Replacements in a nanobody against a WXG100 family protein

The target is a WXG100 family type VII secretion target from Brachybacterium.

Target sequence: MAFKGMNPEEGREVAQGVTEAGSQILELIDGVTQLVNSVEWVGPDYDAYRDEWNSFLSGPVAELVNGLEAKGKELTQHAEEQDVTSNQG

Starting nanobody, numbered sequentially along the chain rather than by an antibody scheme: QVQLVESGGGLVQAGDSLTLSCAASGRTDSTNTMGWFRQHPGKEREFVASIRLTIPKTYYADSVKGRFTISRDDVKNMVYLQMNSLKPEDTAVYYCAASKLIVLISRADDYDYWGQGTQVTVSS

Modelled complex:
């Protein structure tokens, strides 16, 4: 077997891609959230919609983005471990 | 429950710099955005700056852009506000705030936790 483990530079590039995907998702969500917050809509129906929107942000959106961040950190840790292994070998 | 404690306020001269600190403790694992607000006497709190903690990004009020910098120390659970080129108009009580929302937010109503505030006074 000529190669085992991860190429650290490729691992870091993939980790950066995962983080960039999370950033792009948040840029879109930030934009839509600003639209939701700026609409001329007054009353209890808007208050309820805003509460549901905030639940969407604190639930599913947060879970997705935090998951992506965790996966990116996991790849970075693997790349760091490969650097240590390579320097010792 | 998240507890926020601000520090670093004081009396300074126009043109000076000052760094505010906000220590976060408690159940901070659900906190995704932190920010700074300020309150001038007799006014409502106004947005100063925010930072998204997950996949970090910053956002600033126009009145402080280029002079203030928000930053974080993830290991210490600290958020900082570096205030440069201070003006008498920056005189206010500065509040640290934290939110469960994972977006950049400037509305006070969207922040869940608040500190007690620290006074910054800028004399001419």
């Amino acid at each position: 077997m000529a190669f085992k483990g991860m190429n650290p530079e490729e691992g870091r590039e993939v980790a950066q891609g995962v983080t960039e995907a999370g950033s792009q998702i948040l840029e879109l969500i930030d934009g839509v959230t600003q639209l939701v917050n700026s609409v001329e809509w007054v009353g209890p129906d808007y208050d309820a919609y805003r509460d549901e929107w905030n639940s969407f942000l604190s639930g599913p959106v947060a879970e997705l983005v935090n998951g992506l961040e965790a996966k990116g950190k996991e790849l970075t840790q693997h790349a760091e471990e490969q650097d240590v292994t390579s320097n010792q070998g | 429950q998240v507890q926020l404690v601000e520090s670093g306020g004081g009396l300074v001269q126009a043109g000076d710099s000052l760094t505010l600190s906000c220590a976060a403790s408690g159940r901070t694992d659900s906190t995704n955005t932190m920010g700074w607000f300020r309150q001038h006497p007799g006014k409502e709190r106004e947005f100063v700056a925010s930072i998204r903690l997950t996949i970090p990004k910053t956002y600033y009020a126009d009145s402080v852009k280029g002079r203030f910098t928000i930053s974080r120390d993830d290991v210490k659970n600290m958020v900082y506000l570096q205030m440069n080129s201070l003006k008498p108009e920056d005189t206010a009580v500065y509040y640290c705030a934290a939110s469960k929302l994972i977006v950049l937010i400037s509305r006070a109503d969207d922040y869940d936790y608040w500190g007690q505030g620290t006074q910054v006074t800028v004399s001419s």

All structures and binding effects described here are computed, not measured.

Round 1 makes the binder replacements R52I in CDR2 and L101S and I102F in CDR3. The parent, meaning the best design so far, is the starting nanobody, which has no reliable pose to show what these residues touch. The predicted effect is a looser hold on the target. The variant cannot be placed either, so contacts offer no explanation, and it is dropped.

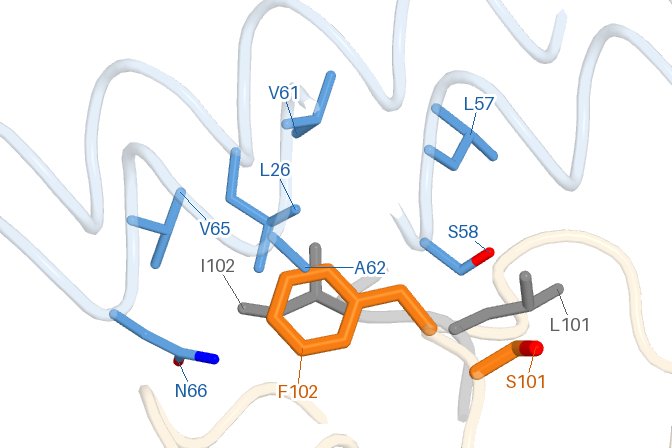
I102F and L101S near target L26, L57, V61 and V65, with old side chains gray, new ones orange and target residues blue. Each close-up shows one of several predicted models, with close polar atoms joined by dashes; only those that persist from model to model count as bonds in the text.

Round 2 pairs R52G with I102F, removing one side chain and enlarging another, both with unknown contacts. Relative to the parent, the pair seems to disfavor complex formation in the model. The pose stays uncertain, and neither replacement is kept.

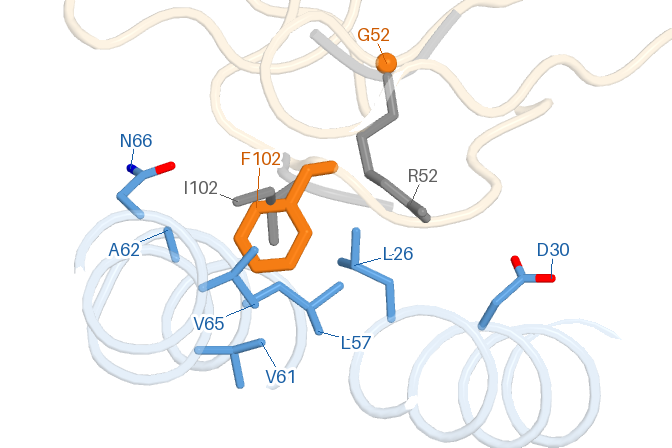
I102F and R52G with target L26, D30, L57 and V65.

Round 3 tries R52K and I55A in CDR2, where the old residues have no established partners. Think of these as a predicted downgrade to binding. Lysine retains the positive charge and alanine sheds hydrophobic surface, but no dependable pose shows which matters. The parent stays.

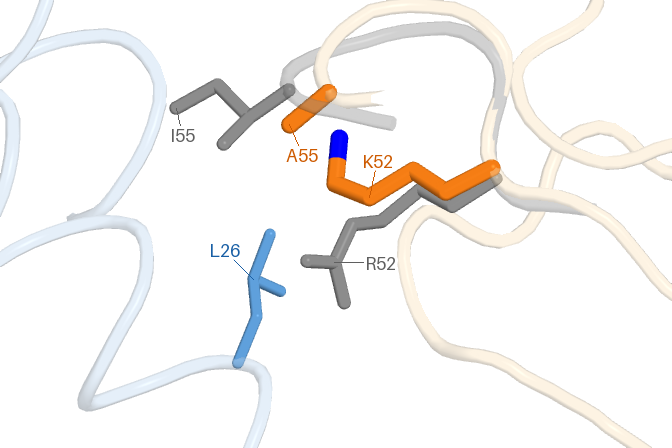
I55A and R52K beside target L26, with the old binder laid onto the new pose.

Round 4 combines I55L with L101S, again without known contacts for the old residues. The modelled hold on the target is neither clearly tighter nor looser. The binder's placement remains unresolved, and the pair is set aside.

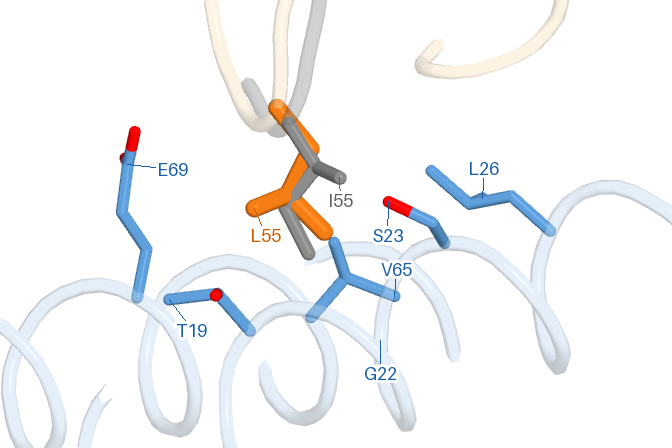
I55L among target T19, G22, L26, V65 and E69.

Round 5 introduces N32I in CDR1 and L101F and R107I in CDR3, none at a position with known contacts. Relative to the parent, this more hydrophobic set is predicted to disfavor complex formation. No trustworthy structure emerges to say why, and the starting nanobody remains the parent.

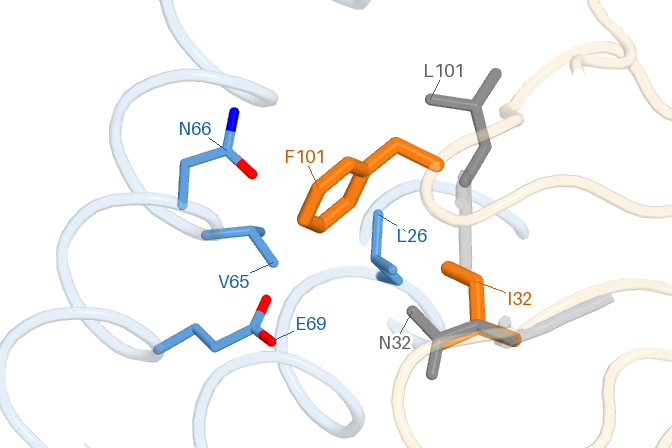
L101F and N32I with target L26, V65, N66 and E69, the old binder overlaid on the new pose.

Round 6 shrinks two CDR3 residues with L101V and V103G, whose original side chains have no defined place on the target. Think of the pair as a large upgrade to predicted binding. The binder now takes a definite position on the target's helices, with V101 against target N54 and L57 and G103 just grazing target D30. Less bulk, or glycine's backbone freedom, may let the loop settle, though neither replacement can be credited alone. This design becomes the parent.

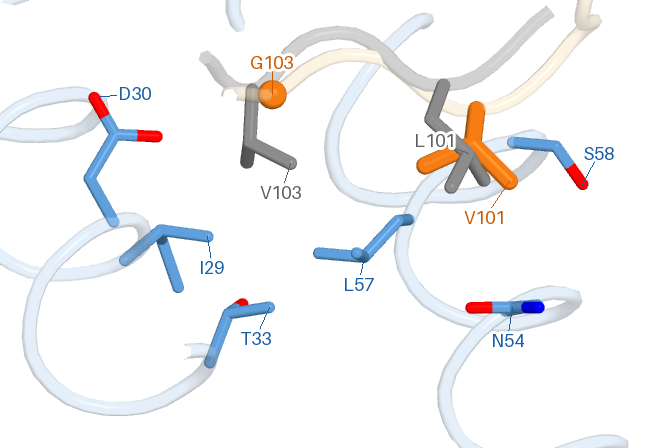
L101V and V103G with target D30, T33, N54 and L57.

Round 7 makes T54V and G103R. Binder T54 rests against target V65, N66 and E69 and hydrogen-bonds to N66, while G103 lies at the edge of target D30. The computed hold is looser. V54 keeps only the packing on target N66 and E69. R103 touches target T33 and L57 and forms a salt bridge with D30, but binder R52 loses its own bridge to that aspartate. The new arginine may be displacing an interaction while crowding the loop. Both replacements are discarded.

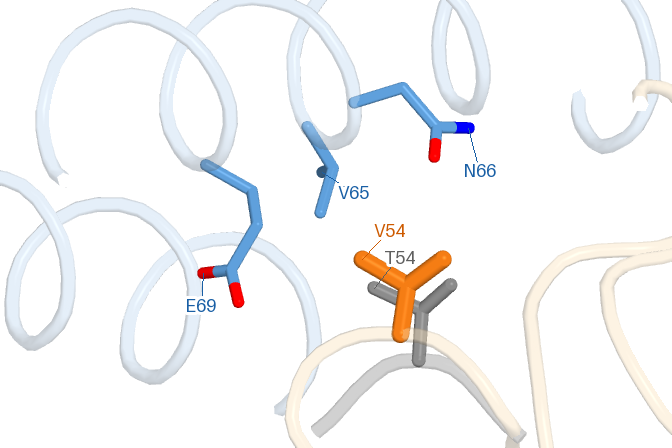
T54V beside target V65, N66 and E69.

Round 8 tries N32D and I55V. Binder N32 hydrogen-bonds to target N66, and I55 lies against target G22, S23 and L26. Relative to the parent, the pair is predicted to strongly disfavor complex formation, and the binder can no longer be placed reliably. Aspartate lacks asparagine's side-chain hydrogen-bond donor and valine has less reach than isoleucine, so either could contribute. The parent is unchanged.

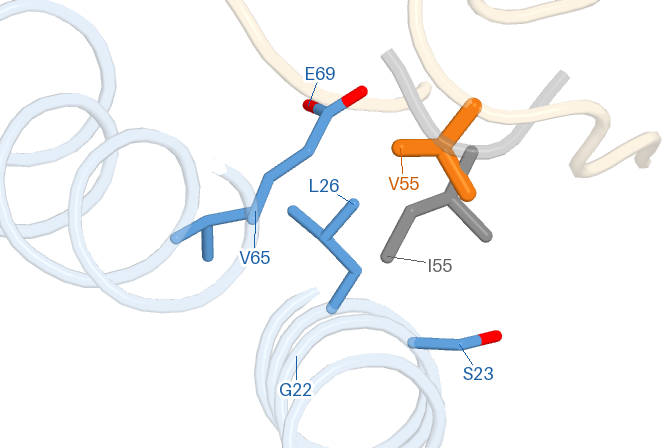
I55V near target G22, S23 and L26.

Round 9 brings in R52K and L104P. Binder R52 contacts target L26 and forms a salt bridge with target D30, which binder L104 also touches. These count as a downgrade to modelled binding. K52 and P104 keep the packing, and binder Y59 gains a hydrogen bond to target D30, but the salt bridge disappears and binder I55 leaves target L26. Lysine may not reproduce arginine's geometry, or proline may constrain CDR3. Neither is carried forward.

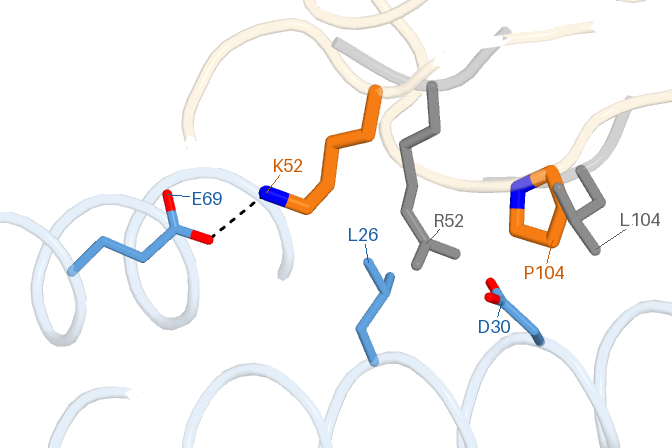
R52K and L104P with target L26, D30 and E69.

Round 10 makes L104M and R107V. Binder L104 sits against target D30, and R107 against the similarly charged target R50. The predicted effect on the hold is about nil. M104 only brushes target D30, and V107 has no lasting contact. Relief of charge repulsion may offset the lost packing, and the parent stays.

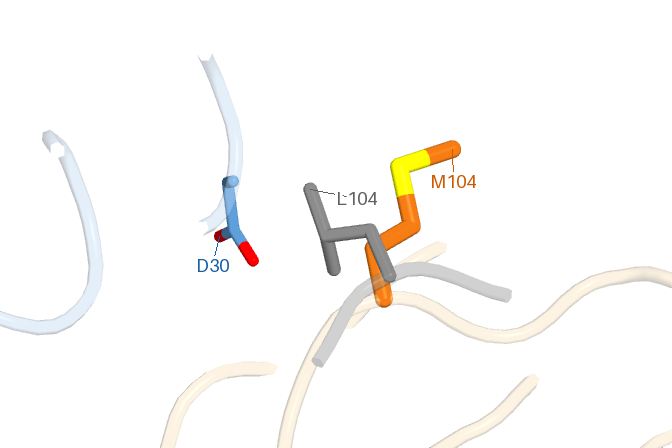
L104M beside target D30.

Round 11 combines N32D, K100P and D110P. Binder N32 hydrogen-bonds to target N66, K100 skims target L57 and S58, and D110 forms a salt bridge with target R50 and a hydrogen bond with target N54. Relative to the parent, the set seems to disfavor complex formation greatly in the model. No dependable pose remains. Proline cannot supply aspartate's polar interactions and may distort CDR3, but N32D could share the blame. The set is dropped.

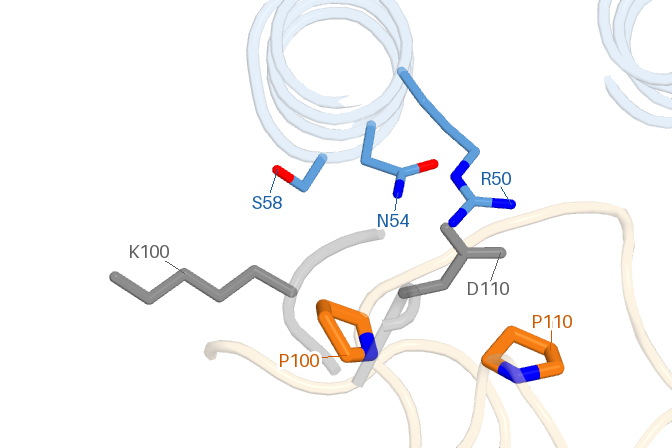
D110P and K100P with target R50, N54 and S58.

Round 12 tries T54S and V101S. Binder T54 touches target V65, N66 and E69, with a hydrogen bond to N66, and V101 touches target N54 and L57. Think of the pair as roughly neutral for predicted binding. S54 hydrogen-bonds to target N66 and E69, and S101 has a backbone hydrogen bond with target S58. Binder K57 also gains a salt bridge to target D30, and binder I102 a backbone-to-backbone hydrogen bond with target L57. Polar groups must shed water to pair up, so the new bonds may only repay the lost packing. The parent is retained.

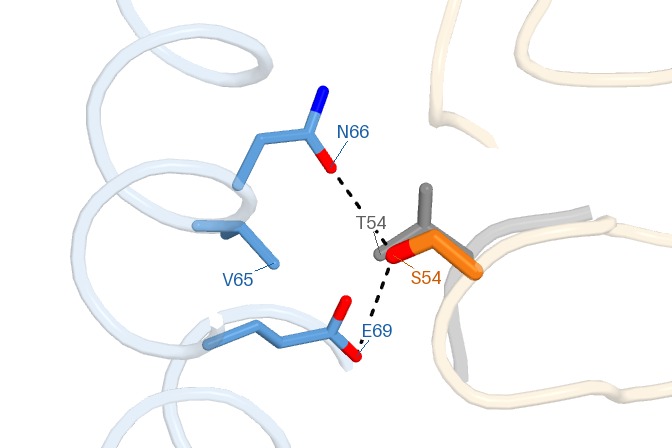
T54S with target V65, N66 and E69.

Round 13 makes T54S, I102Y and R107F. Binder T54 sits on target V65, N66 and E69, I102 nestles among target L26, V61, A62 and V65, and R107 lies against target R50. The expected hold is much looser, and the pose becomes uncertain. Since T54S is tolerated in round 12 and loss of R107 in round 10, a plausible cause is that tyrosine is too large or polar for the hydrophobic patch, although F107 may also interfere. None is kept.

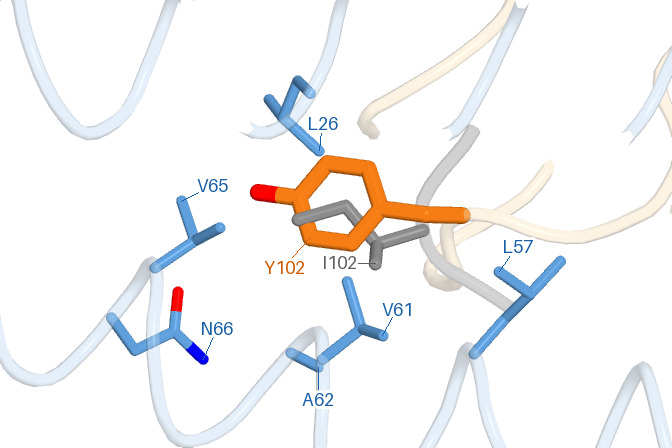
I102Y among target L26, L57, V61, A62 and V65.

Round 14 introduces N32E, T54V and I55L. Binder N32 and T54 both hydrogen-bond to target N66, T54 also touches target V65 and E69, and I55 covers target G22, S23 and L26. Relative to the parent, the set is predicted to favor complex formation. E32 keeps the bond to target N66 and reaches A62, while V54 retains threonine's packing without its hydrogen bond. L55 lies against target T19, G22, V65 and E69, with a backbone hydrogen bond to E69. Binder I102 adds contact with target L57, and binder L104 a backbone hydrogen bond to target D30. Glutamate's length and leucine's different branching may seat the loops better, though their shares are not separated. All three enter the new parent.

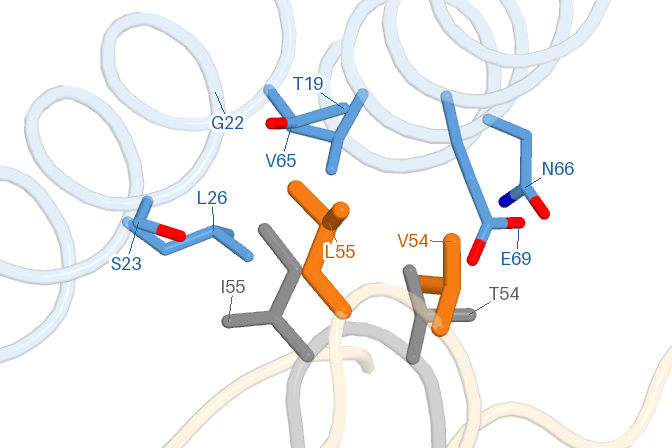
I55L and T54V with target T19, G22, V65, N66 and E69.

Round 15 makes V101S and L104N. Binder V101 contacts target N54 and L57, and L104 meets target D30 through packing and a backbone hydrogen bond. Think of these as an upgrade to computed binding. S101 touches only target L57, and N104 keeps both interactions with target D30. The contacts do not explain the gain, although polar side chains may suit the nearby polar target surface. This design becomes the parent.

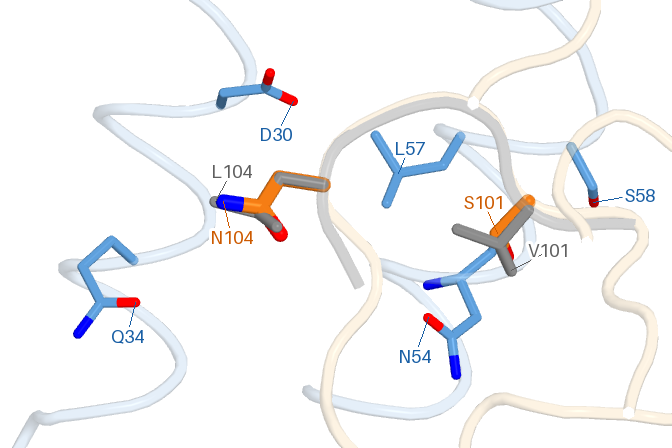
V101S and L104N with target D30, N54 and L57.

Round 16 tries L55F, I105P and S106Q. Binder L55 rests on target T19, G22, V65 and E69, I105 only just reaches target L57, and S106 has no persistent partner. The predicted hold is far looser. F55 adds target L26 and L68 to leucine's contacts, while P105 and Q106 make no stable contact. Binder S101 comes away from target L57, and N104 from target D30. Proline may reshape CDR3, or the larger ring may shift the binder, so extra contacts in one loop need not mean a better complex. The parent stays.

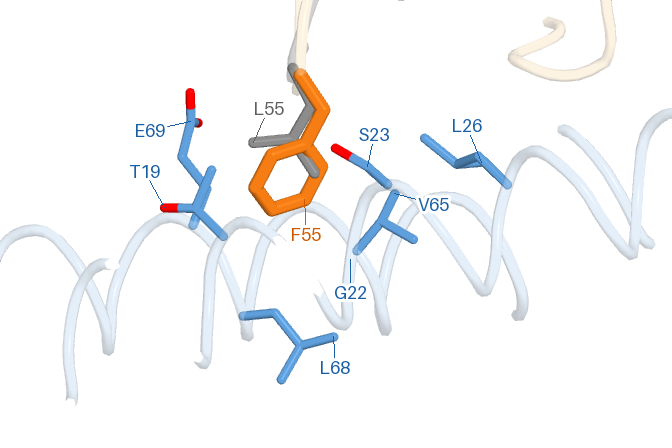
L55F among target T19, G22, L26, V65, L68 and E69.

Round 17 pairs E32I with D110S. Binder E32 touches target A62 and hydrogen-bonds to N66, and D110 engages target R50 and N54. Relative to the parent, the pair seems to strongly disfavor the modelled complex. The variant has no reliable placement. Isoleucine's side chain cannot hydrogen-bond and serine cannot form a salt bridge, so lost polar anchoring is a likely cause. Neither is kept.

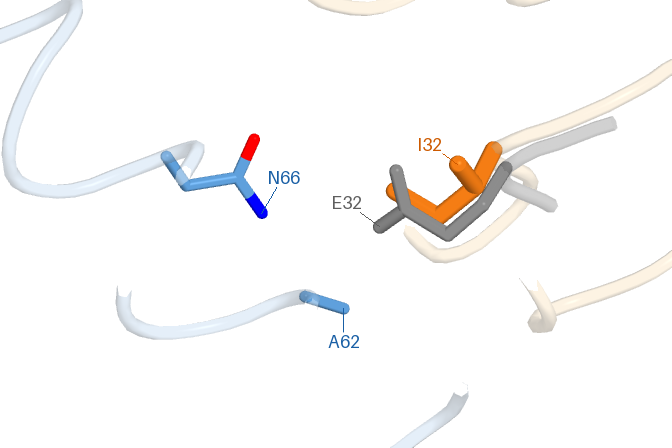
E32I beside target A62 and N66.

Round 18 makes N104G and R107D. Binder N104 lies against target D30 with a backbone hydrogen bond, and R107 leans on target N37 and R50. Think of the pair as a large predicted downgrade to binding. The pose is no longer dependable, even though aspartate might be expected to attract target R50. Aspartate may be too short to replace arginine's packing or may repel binder D110, and a glycine next to binder G103 may leave the loop too flexible. Both are discarded.

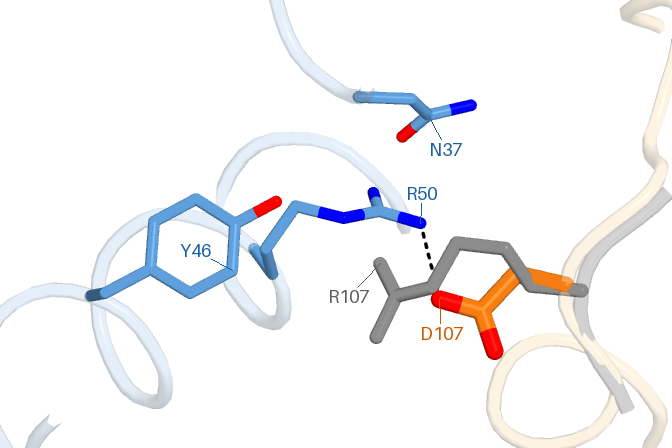
R107D with target N37, Y46 and R50.

The best design overall comes from round 15 and carries N32E, T54V, I55L, L101S, V103G and L104N. It is predicted to bind far better than the starting nanobody, and its interface is modelled with confidence.

Final sequence: QVQLVESGGGLVQAGDSLTLSCAASGRTDSTETMGWFRQHPGKEREFVASIRLVLPKTYYADSVKGRFTISRDDVKNMVYLQMNSLKPEDTAVYYCAASKSIGNISRADDYDYWGQGTQVTVSS

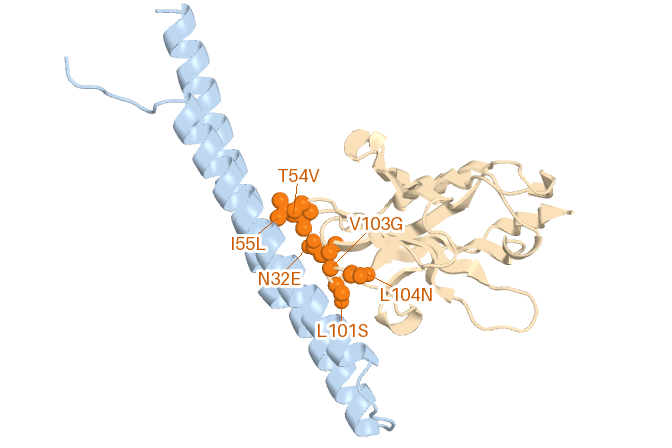
The whole final complex, with the target pale blue, the binder pale orange and side chains that differ from the start as orange spheres.

The predictions favor a binder that lays medium-sized aliphatic side chains on the target's helices. Binder I102 occupies the patch formed by target L26, L57, V61, A62 and V65. Alongside it, binder L55 spans target T19, G22, V65 and E69, V54 covers target V65, N66 and E69, and R52 adds packing on target L26. Polar anchors surround this center: a hydrogen-bonding side chain such as binder E32 for target N66, basic K57 for target E27, Y59 and the backbone hydrogen bond of N104 for target D30, and acidic D110 for target R50 and N54. The favored CDR3 has a small residue at 101 and glycine at 103, and its R107 is accommodated against target N37 and R50 despite the like charge.

The predictions argue against aromatic side chains at binder positions 55 and 102, shorter ones at 55, prolines in CDR3, aspartate or isoleucine at 32, charge reversal at 107, and replacing R52 or D110. Each of these is tried only alongside other replacements, so these are patterns across designs rather than isolated effects.